# Swapping Antibody Residues Against a DUF7079 Protein

Target, a DUF7079 domain-containing protein from a plant metagenome: MTPGRLKLWQALSTLFLDTEVGDDDFAYIARVIQETGYSVTDAQSILWGEVYPALVPNLLCVAGEWAGWSDEWLLAHLRVRGRKARRPWGFLAREMEKQWREVLGRLPPGYT

Starting antibody Fv, numbered sequentially along each chain: VH: EVQLVESGGGLVQPGGSLRLSCAASEFPISRYRMSWVRQAPGKGLEWVSVIDYGGETYYADSVKGRFTISRDNSKNTLYLQMNSLRAEDTGVYYCARGYFGLFLYWGQGTLVTVSS VL: DIQMTQSPSSLSASVGDRVTITCQASQDIEDGLNWYQQKPGKAPKLLIFDTYIQLTGVPSRFSASGSGTDFTFTISSLQPEDIATYYCHQSYNDIQTFGQGTRLEIK

This is the structural model for those sequences.
């Protein structure tokens, strides 16, 4: 577990708040991806393989989905996975993919 | 802990008006889609209305033109203005907080009775 | 509006029985189908959403399946605390609708 991965987990978790999300939020997440050095492929695999499966079943736990999740909560519930992960099947995952595409649009051209 | 507390229910005559309130705590209502869902005595759930975080509103056909959903962000309170009330509007009215269309948090409800 | 039709409207079963409730949408809603439990005198409670996703804390005896227009909710071994009315709900579009409910009782 690295500090960069936790920072990325925190940034990606903001997509799960289902609150007013704007250009500043997407730009922030894109900036964290760049600052942590994760590729698009790796960040996407972390979103779908690590963040999504932990947060979605636990939406009623903690104050998470409006105030965010603490570092301690993320460290306790998310698990590092070393393999590629694809978007899960489901309506919620498809809605979140739309937001993910907004994040990708804020990365520099050619960022991979 | 997220809490939603409805109030303002009561007995009203057909054609009358009533305003329901839902006080929210532990989260800012301006950042969520907020809904009213009602349930007639002994009957099922019926979605009534929603206001999204951008202020857009949607209504079930059964209440369009008679009901208005609104909020006061400074009081963290959701409202339902009910006009031209009919007997079929009788029921328990729940305030619910949405998450991508899911109703994760519900109030305890407030009873509206429309009767002569 | 998308109509949601539940079957049966009421059901009586014994502890330990397998219980099945069905829900049919009037149009394709993909996987935007959710299941709520409402116990007498209480507000509804979400159990399963997006057809398959079970919230943490919901007993493993609850499950669901389906797609498109036809959906099923199952209790594998009925317990006394499962006495409730169960509702399907579509969150596919902004005009949301519930099924009429299935009242479940223990005989």
């Amino acid at each position: 577990m690295t500090p960069g991965r936790l920072k990325l987990w925190q940034a990606l978790s903001t997509l799960f708040l289902d609150t007013e999300v704007g250009d500043d939020d997407f730009a922030y997440i894109a900036r964290v991806i760049q600052e942590t050095g994760y590729s698009v492929t790796d960040a996407q695999s972390i979103l779908w393989g690590e963040v999504y499966p932990a947060l979605v079943p636990n939406l009623l736990c903690v104050a998470g989905e409006w105030a965010g999740w603490s570092d301690e909560w993320l460290l306790a519930h998310l698990r590092v996975r070393g393999r590629k992960a694809r978007r899960p099947w489901g309506f919620l995952a498809r809605e979140m993919e739309k937001q993910w595409r907004e994040v990708l649009g804020r990365l520099p051209p050619g960022y991979t | 802990e997220v809490q939603l507390v409805e109030s303002g229910g009561g007995l009203v005559q057909p054609g009358g008006s009533l305003r329901l309130s839902c006080a929210a705590s532990e989260f800012p209502i301006s950042r969520y889609r907020m809904s009213w869902v009602r349930q007639a005595p002994g009957k099922g759930l019926e979605w009534v209305s929603v206001i999204d975080y951008g202020g857009e509103t949607y209504y079930a056909d059964s209440v369009k033109g008679r009901f208005t959903i609104s909020r006061d962000n400074s009081k963290n309170t959701l409202y339902l203005q009910m006009n031209s009330l009919r007997a079929e509007d009788t029921g328990v009215y729940y305030c619910a907080r949405g998450y991508f269309g899911l109703f994760l948090y519900w109030g305890q409800g407030t009873l509206v009775t429309v009767s002569s | 509006d998308i109509q949601m039709t539940q079957s049966p409207s009421s059901l009586s079963a014994s502890v330990g029985d397998r219980v099945t409730i069905t829900c049919q949408a009037s149009q394709d809603i993909e996987d935007g189908l959710n299941w709520y439990q409402q116990k007498p005198g209480k507000a509804p409670k979400l159990l399963i959403f997006d057809t398959y996703i079970q919230l943490t804390g919901v007993p493993s005896r609850f499950s669901a399946s389906g797609s498109g227009t036809d959906f099923t909710f199952t209790i594998s071994s009925l317990q006394p605390e499962d006495i409730a009315t169960y509702y399907c709900h579509q969150s596919y579009n902004d005009i949301q609708t519930f099924g009429q409910g299935t009242r479940l009782e223990i005989k």

All structures and binding outcomes here are computed predictions, not measurements.

## Step 1

Is there any binding benefit from heavy-chain Phe100→Arg?

Prediction: No benefit, no harm. In CDR-H3, phenylalanine rests against target Asp18, Leu92, Glu95 and Met96, and its backbone hydrogen-bonds to Asp18. Arginine keeps only Leu92 but hydrogen-bonds to target Gln99 and the Leu15 backbone. Target Asp18 also loses its salt bridge with heavy-chain Arg33 and gains contact with heavy-chain Tyr32. Gains and losses seem to cancel. The starting design remains the template, the best design so far, on which each swap is made.

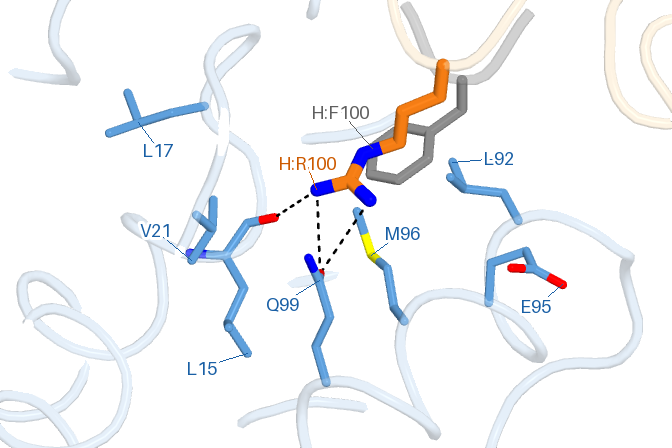
Heavy-chain Phe100→Arg, with the old side chain gray, the new one orange and target residues including Leu15, Leu92 and Gln99 blue. Each close-up shows one of several predicted models, with close polar atoms joined by dashes; only those that persist from model to model count as bonds in the text.

## Step 2

Does heavy-chain Leu104→Tyr make this antibody a weaker binder?

Prediction: Yes, weaker. This CDR-H3 leucine lies against target Leu59 and Leu60, whereas tyrosine meets Leu60 and Cys61. Heavy-chain Tyr99 and Leu102 gain contact with target Leu60, but heavy-chain Glu26, Tyr32 and Arg33 lose their links to target Trp66, Thr19 and Asp18, respectively. The bulkier ring may nudge the interface out of register. The template keeps leucine.

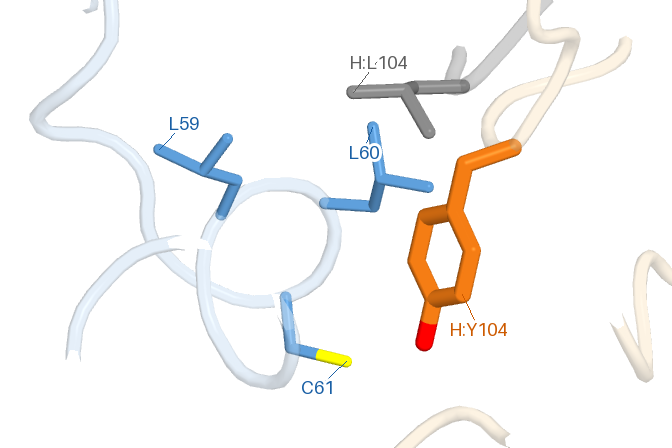
Heavy-chain Leu104→Tyr beside target Leu59, Leu60 and Cys61.

## Step 3

Does heavy-chain Arg31→Lys impair binding to the target?

Prediction: No; binding is left intact. Both long, positive side chains contact target Thr19 from CDR-H1, which may make them interchangeable. Elsewhere, heavy-chain Arg33 loses its salt bridge to target Asp18, and light-chain Glu30 gains packing against target Arg94. The template is unchanged.

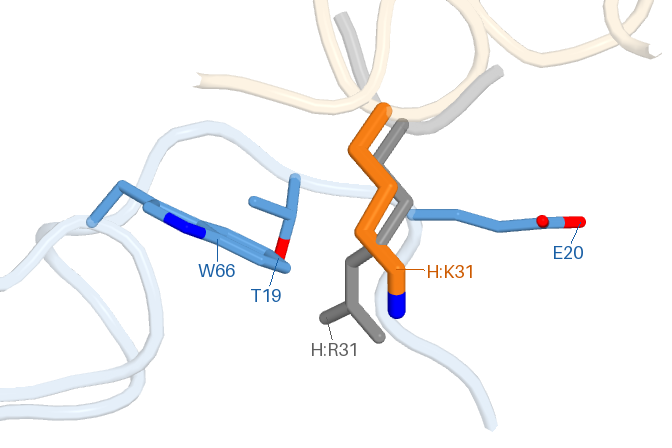
Heavy-chain Arg31→Lys with target Thr19, Glu20 and Trp66.

## Step 4

Does any binding benefit come from heavy-chain Gly98→Val?

Prediction: Neither benefit nor harm. Glycine and valine both merely graze target Asp18 from CDR-H3, so the added bulk makes no substantial new contact. Heavy-chain Glu26 loses its backbone hydrogen bond to target Trp66. The swap is not carried forward.

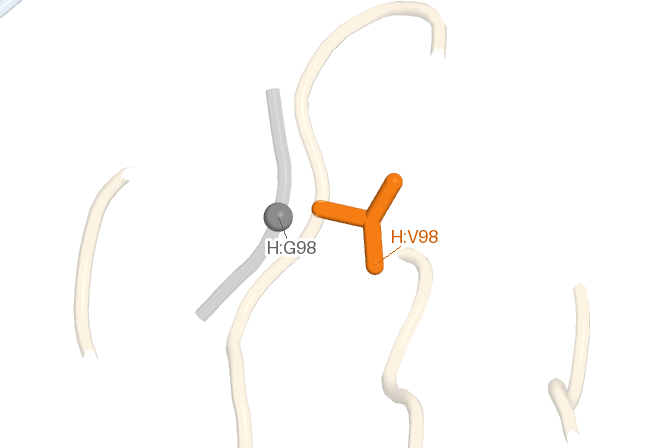
Heavy-chain Gly98→Val, with no target residue close enough to draw.

## Step 5

Does light-chain Leu55→Met make the antibody a weaker binder?

Prediction: Yes, far weaker. This CDR-L2 leucine sits against target Leu60. With methionine, the antibody cannot be placed reliably on the target, so its new contacts are unknown. Both residues are hydrophobic, which suggests that leucine's compact, branched shape matters here. Leucine stays.

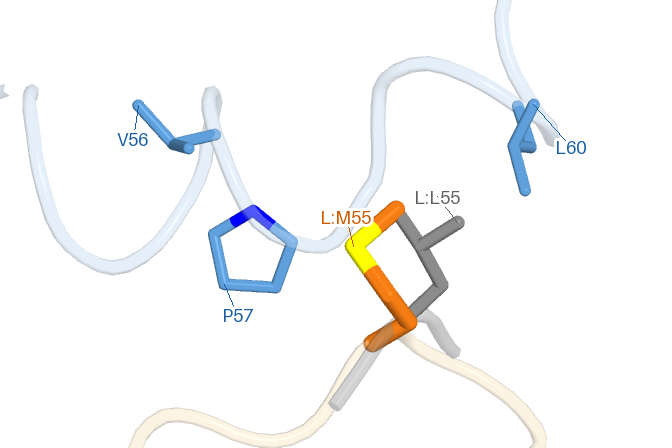
Light-chain Leu55→Met near target Val56, Pro57 and Leu60.

## Step 6

Does heavy-chain Tyr99→Lys impair binding?

Prediction: Yes, binding is severely impaired. This CDR-H3 tyrosine nestles among target Phe16, Asp18, Leu59 and Leu92 and hydrogen-bonds to the Phe16 backbone. The lysine variant yields no dependable bound structure. A flexible, charged chain is probably a poor substitute for a ring in this largely hydrophobic setting. The template keeps tyrosine.

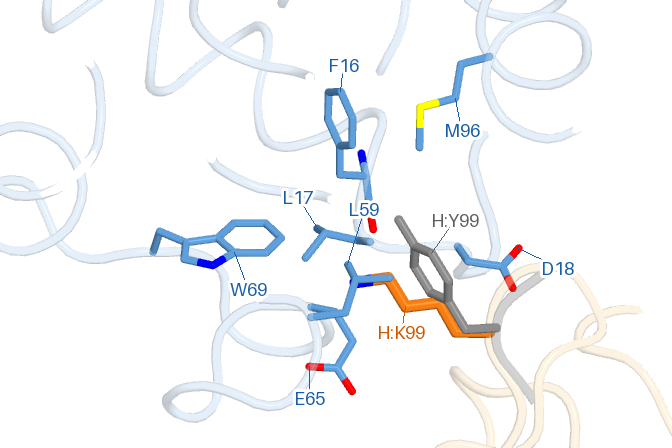
Heavy-chain Tyr99→Lys laid onto the template's pose, with target Phe16, Asp18 and Leu59.

## Step 7

Is there any binding benefit from combining heavy-chain Tyr32→Asp and Tyr53→Gln with light-chain Phe49→Leu?

Prediction: None. The combination is a major liability. In the template, heavy-chain Tyr32 (CDR-H1) contacts target Thr19 and Trp66 and hydrogen-bonds to the latter's backbone. Heavy-chain Tyr53 (CDR-H2) covers target Thr19 and Glu20, and light-chain Phe49 (framework) meets target Val56. The variant's placement is too uncertain to show contacts. Losing broad aromatic surfaces plausibly hurts, but no single swap can be blamed. None is kept.

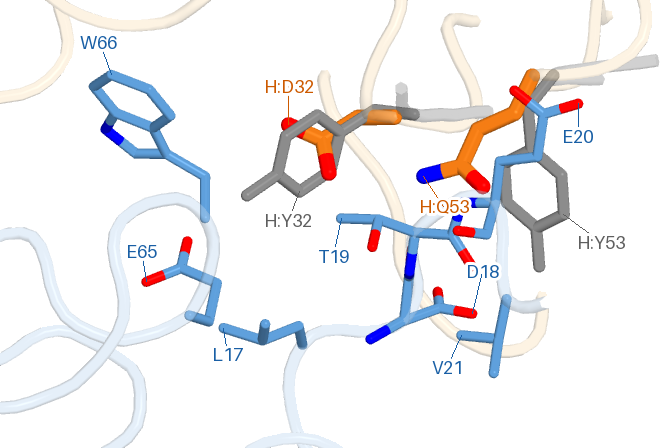
Heavy-chain Tyr32→Asp and Tyr53→Gln laid onto the template's pose, with target Thr19, Glu20 and Trp66.

## Step 8

Does heavy-chain Phe100→Asn make this a weaker binder of the target?

Prediction: Yes, much weaker. Phenylalanine reaches from CDR-H3 to target Leu92, Glu95 and Met96, while asparagine gives no trustworthy complex. Since arginine is tolerated in step 1, losing the ring is unlikely to be the whole cause. Asparagine may be too short, with too little nonpolar surface. The swap is dropped.

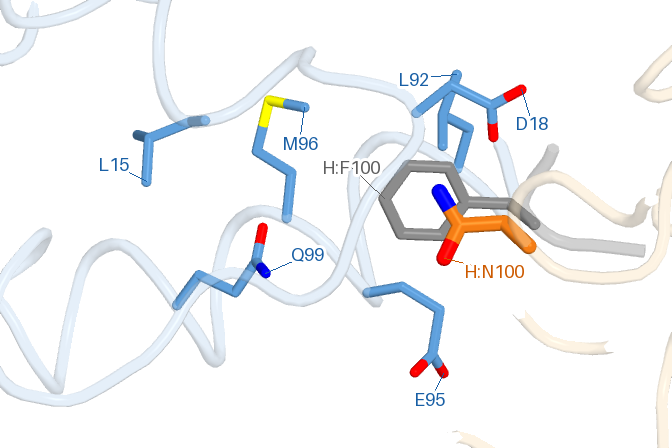
Heavy-chain Phe100→Asn with target Asp18, Leu92, Glu95 and Met96.

## Step 9

Do heavy-chain Phe27→Val, Tyr99→Phe and Tyr105→Met together impair binding?

Prediction: No; binding holds about steady. In CDR-H1, valine preserves phenylalanine's contact with target Trp66. In CDR-H3, heavy-chain Phe99 retains tyrosine's packing but lacks the hydroxyl that bonds to the target Phe16 backbone. Heavy-chain Met105 gives up target Leu60 and only brushes Ala63. Read alongside step 6, this suggests that the ring at heavy-chain 99 matters more than its hydroxyl, though the swaps could offset one another. The template stands.

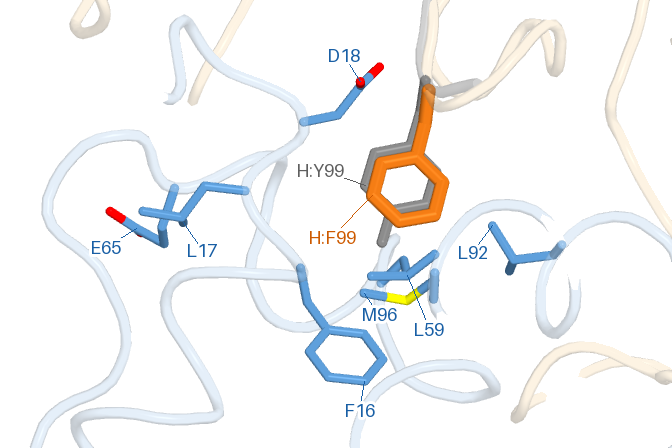
Heavy-chain Tyr99→Phe among target Phe16, Asp18, Leu59 and Leu92.

## Step 10

Is there any binding benefit from heavy-chain Glu26→Ile and Tyr53→Phe plus light-chain Asp31→Ser?

Prediction: Yes, a predicted benefit. In CDR-H1, isoleucine loses glutamate's backbone hydrogen bond to target Trp66 and hardly reaches that residue. In CDR-H2, phenylalanine still covers target Thr19 and Glu20. In CDR-L1, serine keeps aspartate's contact with target Trp89 and its hydrogen bond to the Phe91 backbone, but sheds the Gly90 contacts and the Arg94 salt bridge.

Meanwhile, target Trp89 gains a hydrogen bond to its backbone from light-chain Tyr52 and packing from light-chain Ser67, while heavy-chain Tyr99 leaves target Leu92. A closer fit around Trp89 may outweigh the losses, though no swap can be credited alone. All three enter the template.

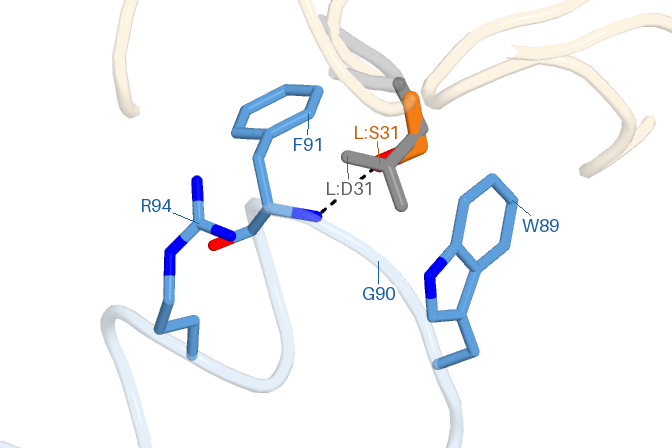
Light-chain Asp31→Ser beside target Trp89, Gly90, Phe91 and Arg94.

## Step 11

Does light-chain Asp50→Ala make the antibody a weaker binder?

Prediction: Yes, weaker. This CDR-L2 aspartate lies against target Gly90 and Phe91 and hydrogen-bonds to the backbone of Phe91 and Leu92, where a helix begins. A carboxylate suits the exposed amide groups at a helix's start. Alanine's methyl cannot bond to them and only skims Phe91, which likely explains the loss. Aspartate stays.

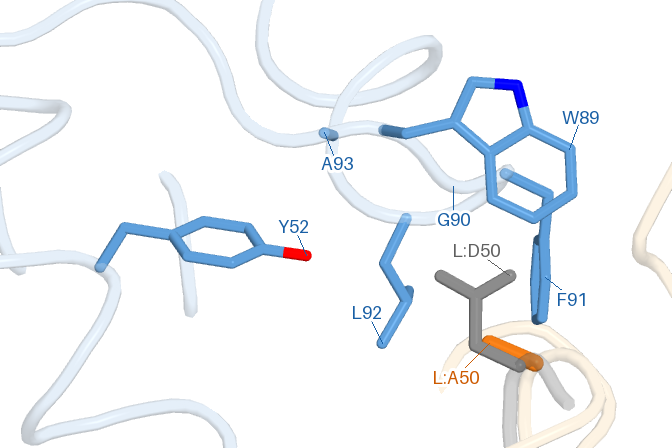
Light-chain Asp50→Ala with target Gly90, Phe91 and Leu92.

## Step 12

Does heavy-chain Phe100→Arg impair binding of the current template?

Prediction: No, it improves binding. As in step 1, arginine trades phenylalanine's contacts with target Asp18 and Glu95 for hydrogen bonds to Gln99 and the Leu15 backbone, and heavy-chain Arg33 loses its salt bridge. This time arginine keeps target Met96 instead of Leu92, while light-chain Asp50 shifts its packing from target Gly90 to Leu92. The step 10 swaps apparently change how arginine fits, so a neutral swap can be worth retesting. Arginine joins the template.

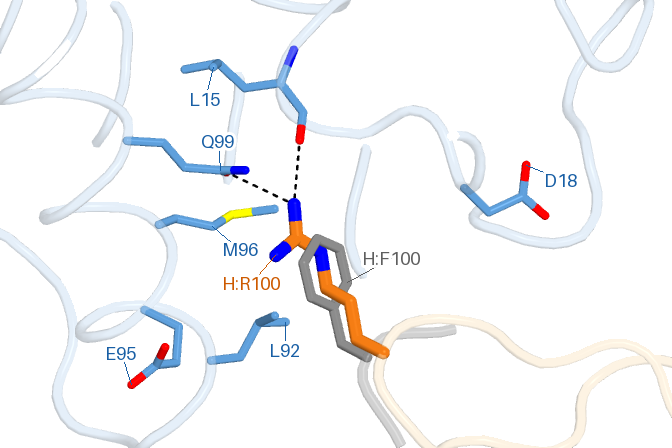
Heavy-chain Phe100→Arg among target Leu15, Leu92, Met96 and Gln99.

## Step 13

Does light-chain Gly32→Ala bring any binding benefit?

Prediction: Yes, a benefit is expected. This CDR-L1 glycine scarcely reaches target Phe91, whereas alanine presses against it. The added methyl probably fills a small gap beside that hydrophobic residue. The template takes alanine.

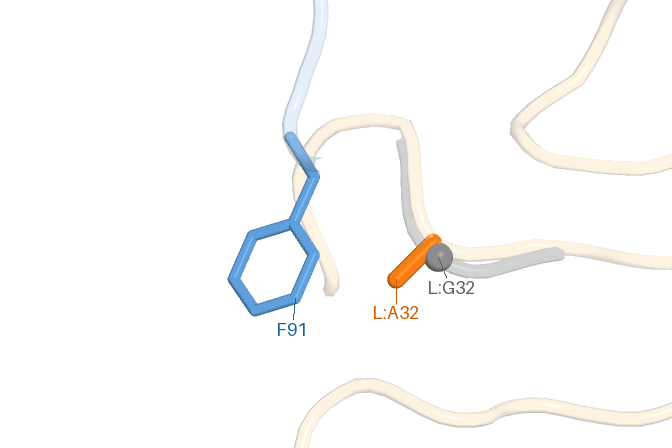
Light-chain Gly32→Ala next to target Phe91.

## Step 14

Does heavy-chain Gly98→Val make the current template a weaker binder?

Prediction: No, a stronger one. As in step 4, either residue makes only glancing contact with target Asp18, so the contacts do not explain the gain. Valine might steady CDR-H3 in a shape that helps only alongside the swaps adopted since then. It is carried forward.

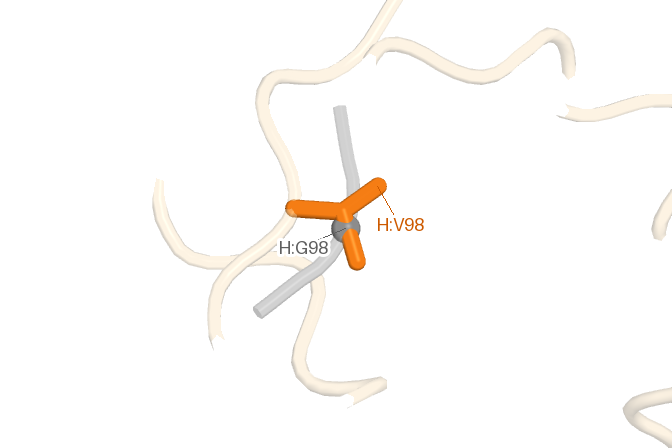
Heavy-chain Gly98→Val, with no target residue near enough to show.

## Step 15

Does heavy-chain Phe53→Tyr impair binding?

Prediction: No; binding is essentially unchanged. Restoring this CDR-H2 tyrosine preserves the packing against target Thr19 and Glu20 and adds a hydrogen bond to the Asp18 backbone. That bond may only repay the cost of taking the hydroxyl out of water. The template keeps phenylalanine.

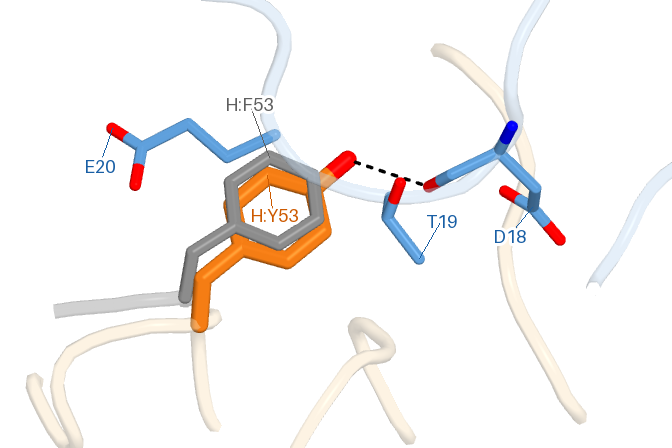
Heavy-chain Phe53→Tyr with target Asp18, Thr19 and Glu20.

## The resulting design

The best design is the template from step 14, predicted to bind far better than the start. It carries heavy-chain Glu26→Ile, Tyr53→Phe, Gly98→Val and Phe100→Arg, with light-chain Asp31→Ser and Gly32→Ala.

Its sequence: VH: EVQLVESGGGLVQPGGSLRLSCAASIFPISRYRMSWVRQAPGKGLEWVSVIDFGGETYYADSVKGRFTISRDNSKNTLYLQMNSLRAEDTGVYYCARVYRGLFLYWGQGTLVTVSS VL: DIQMTQSPSSLSASVGDRVTITCQASQDIESALNWYQQKPGKAPKLLIFDTYIQLTGVPSRFSASGSGTDFTFTISSLQPEDIATYYCHQSYNDIQTFGQGTRLEIK

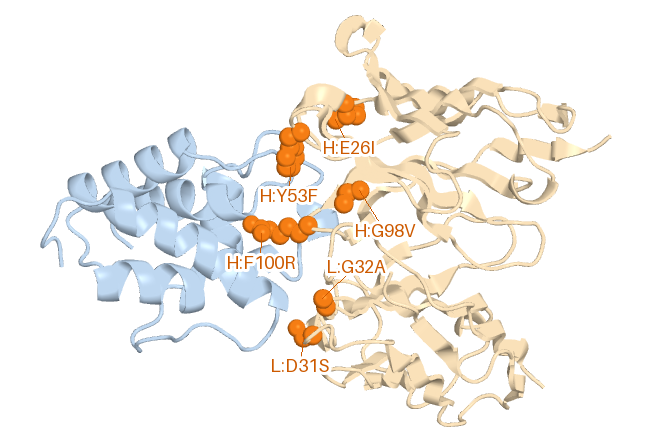
The whole final complex, with the target pale blue, the antibody pale orange and side chains that differ from the start as orange spheres.

## What this target wants

Around target Phe16 to Glu20 and Trp66, the predictions favor aromatic rings at heavy-chain 32, 53 and 99, with the hydroxyl apparently optional at 53 and perhaps at 99. Heavy-chain Arg97 supplies the salt bridge to target Asp18 in the final complex. Heavy-chain 100 needs reach, and arginine there, like valine at 98, helps only once other swaps are in place.

At target Val56 to Leu60, they favor keeping the leucines at heavy-chain 104 and light-chain 55, with light-chain Thr56 providing hydrogen bonds. At target Trp89 to Leu92, they favor light-chain Asp50 for bonding to the backbone and light-chain Ala32 for close packing.

They argue against lysine at heavy-chain 99, asparagine at 100 and tyrosine at 104, and against alanine at light-chain 50 and methionine at 55. They also disfavor removing the rings at heavy-chain 32 and 53 and light-chain 49 together.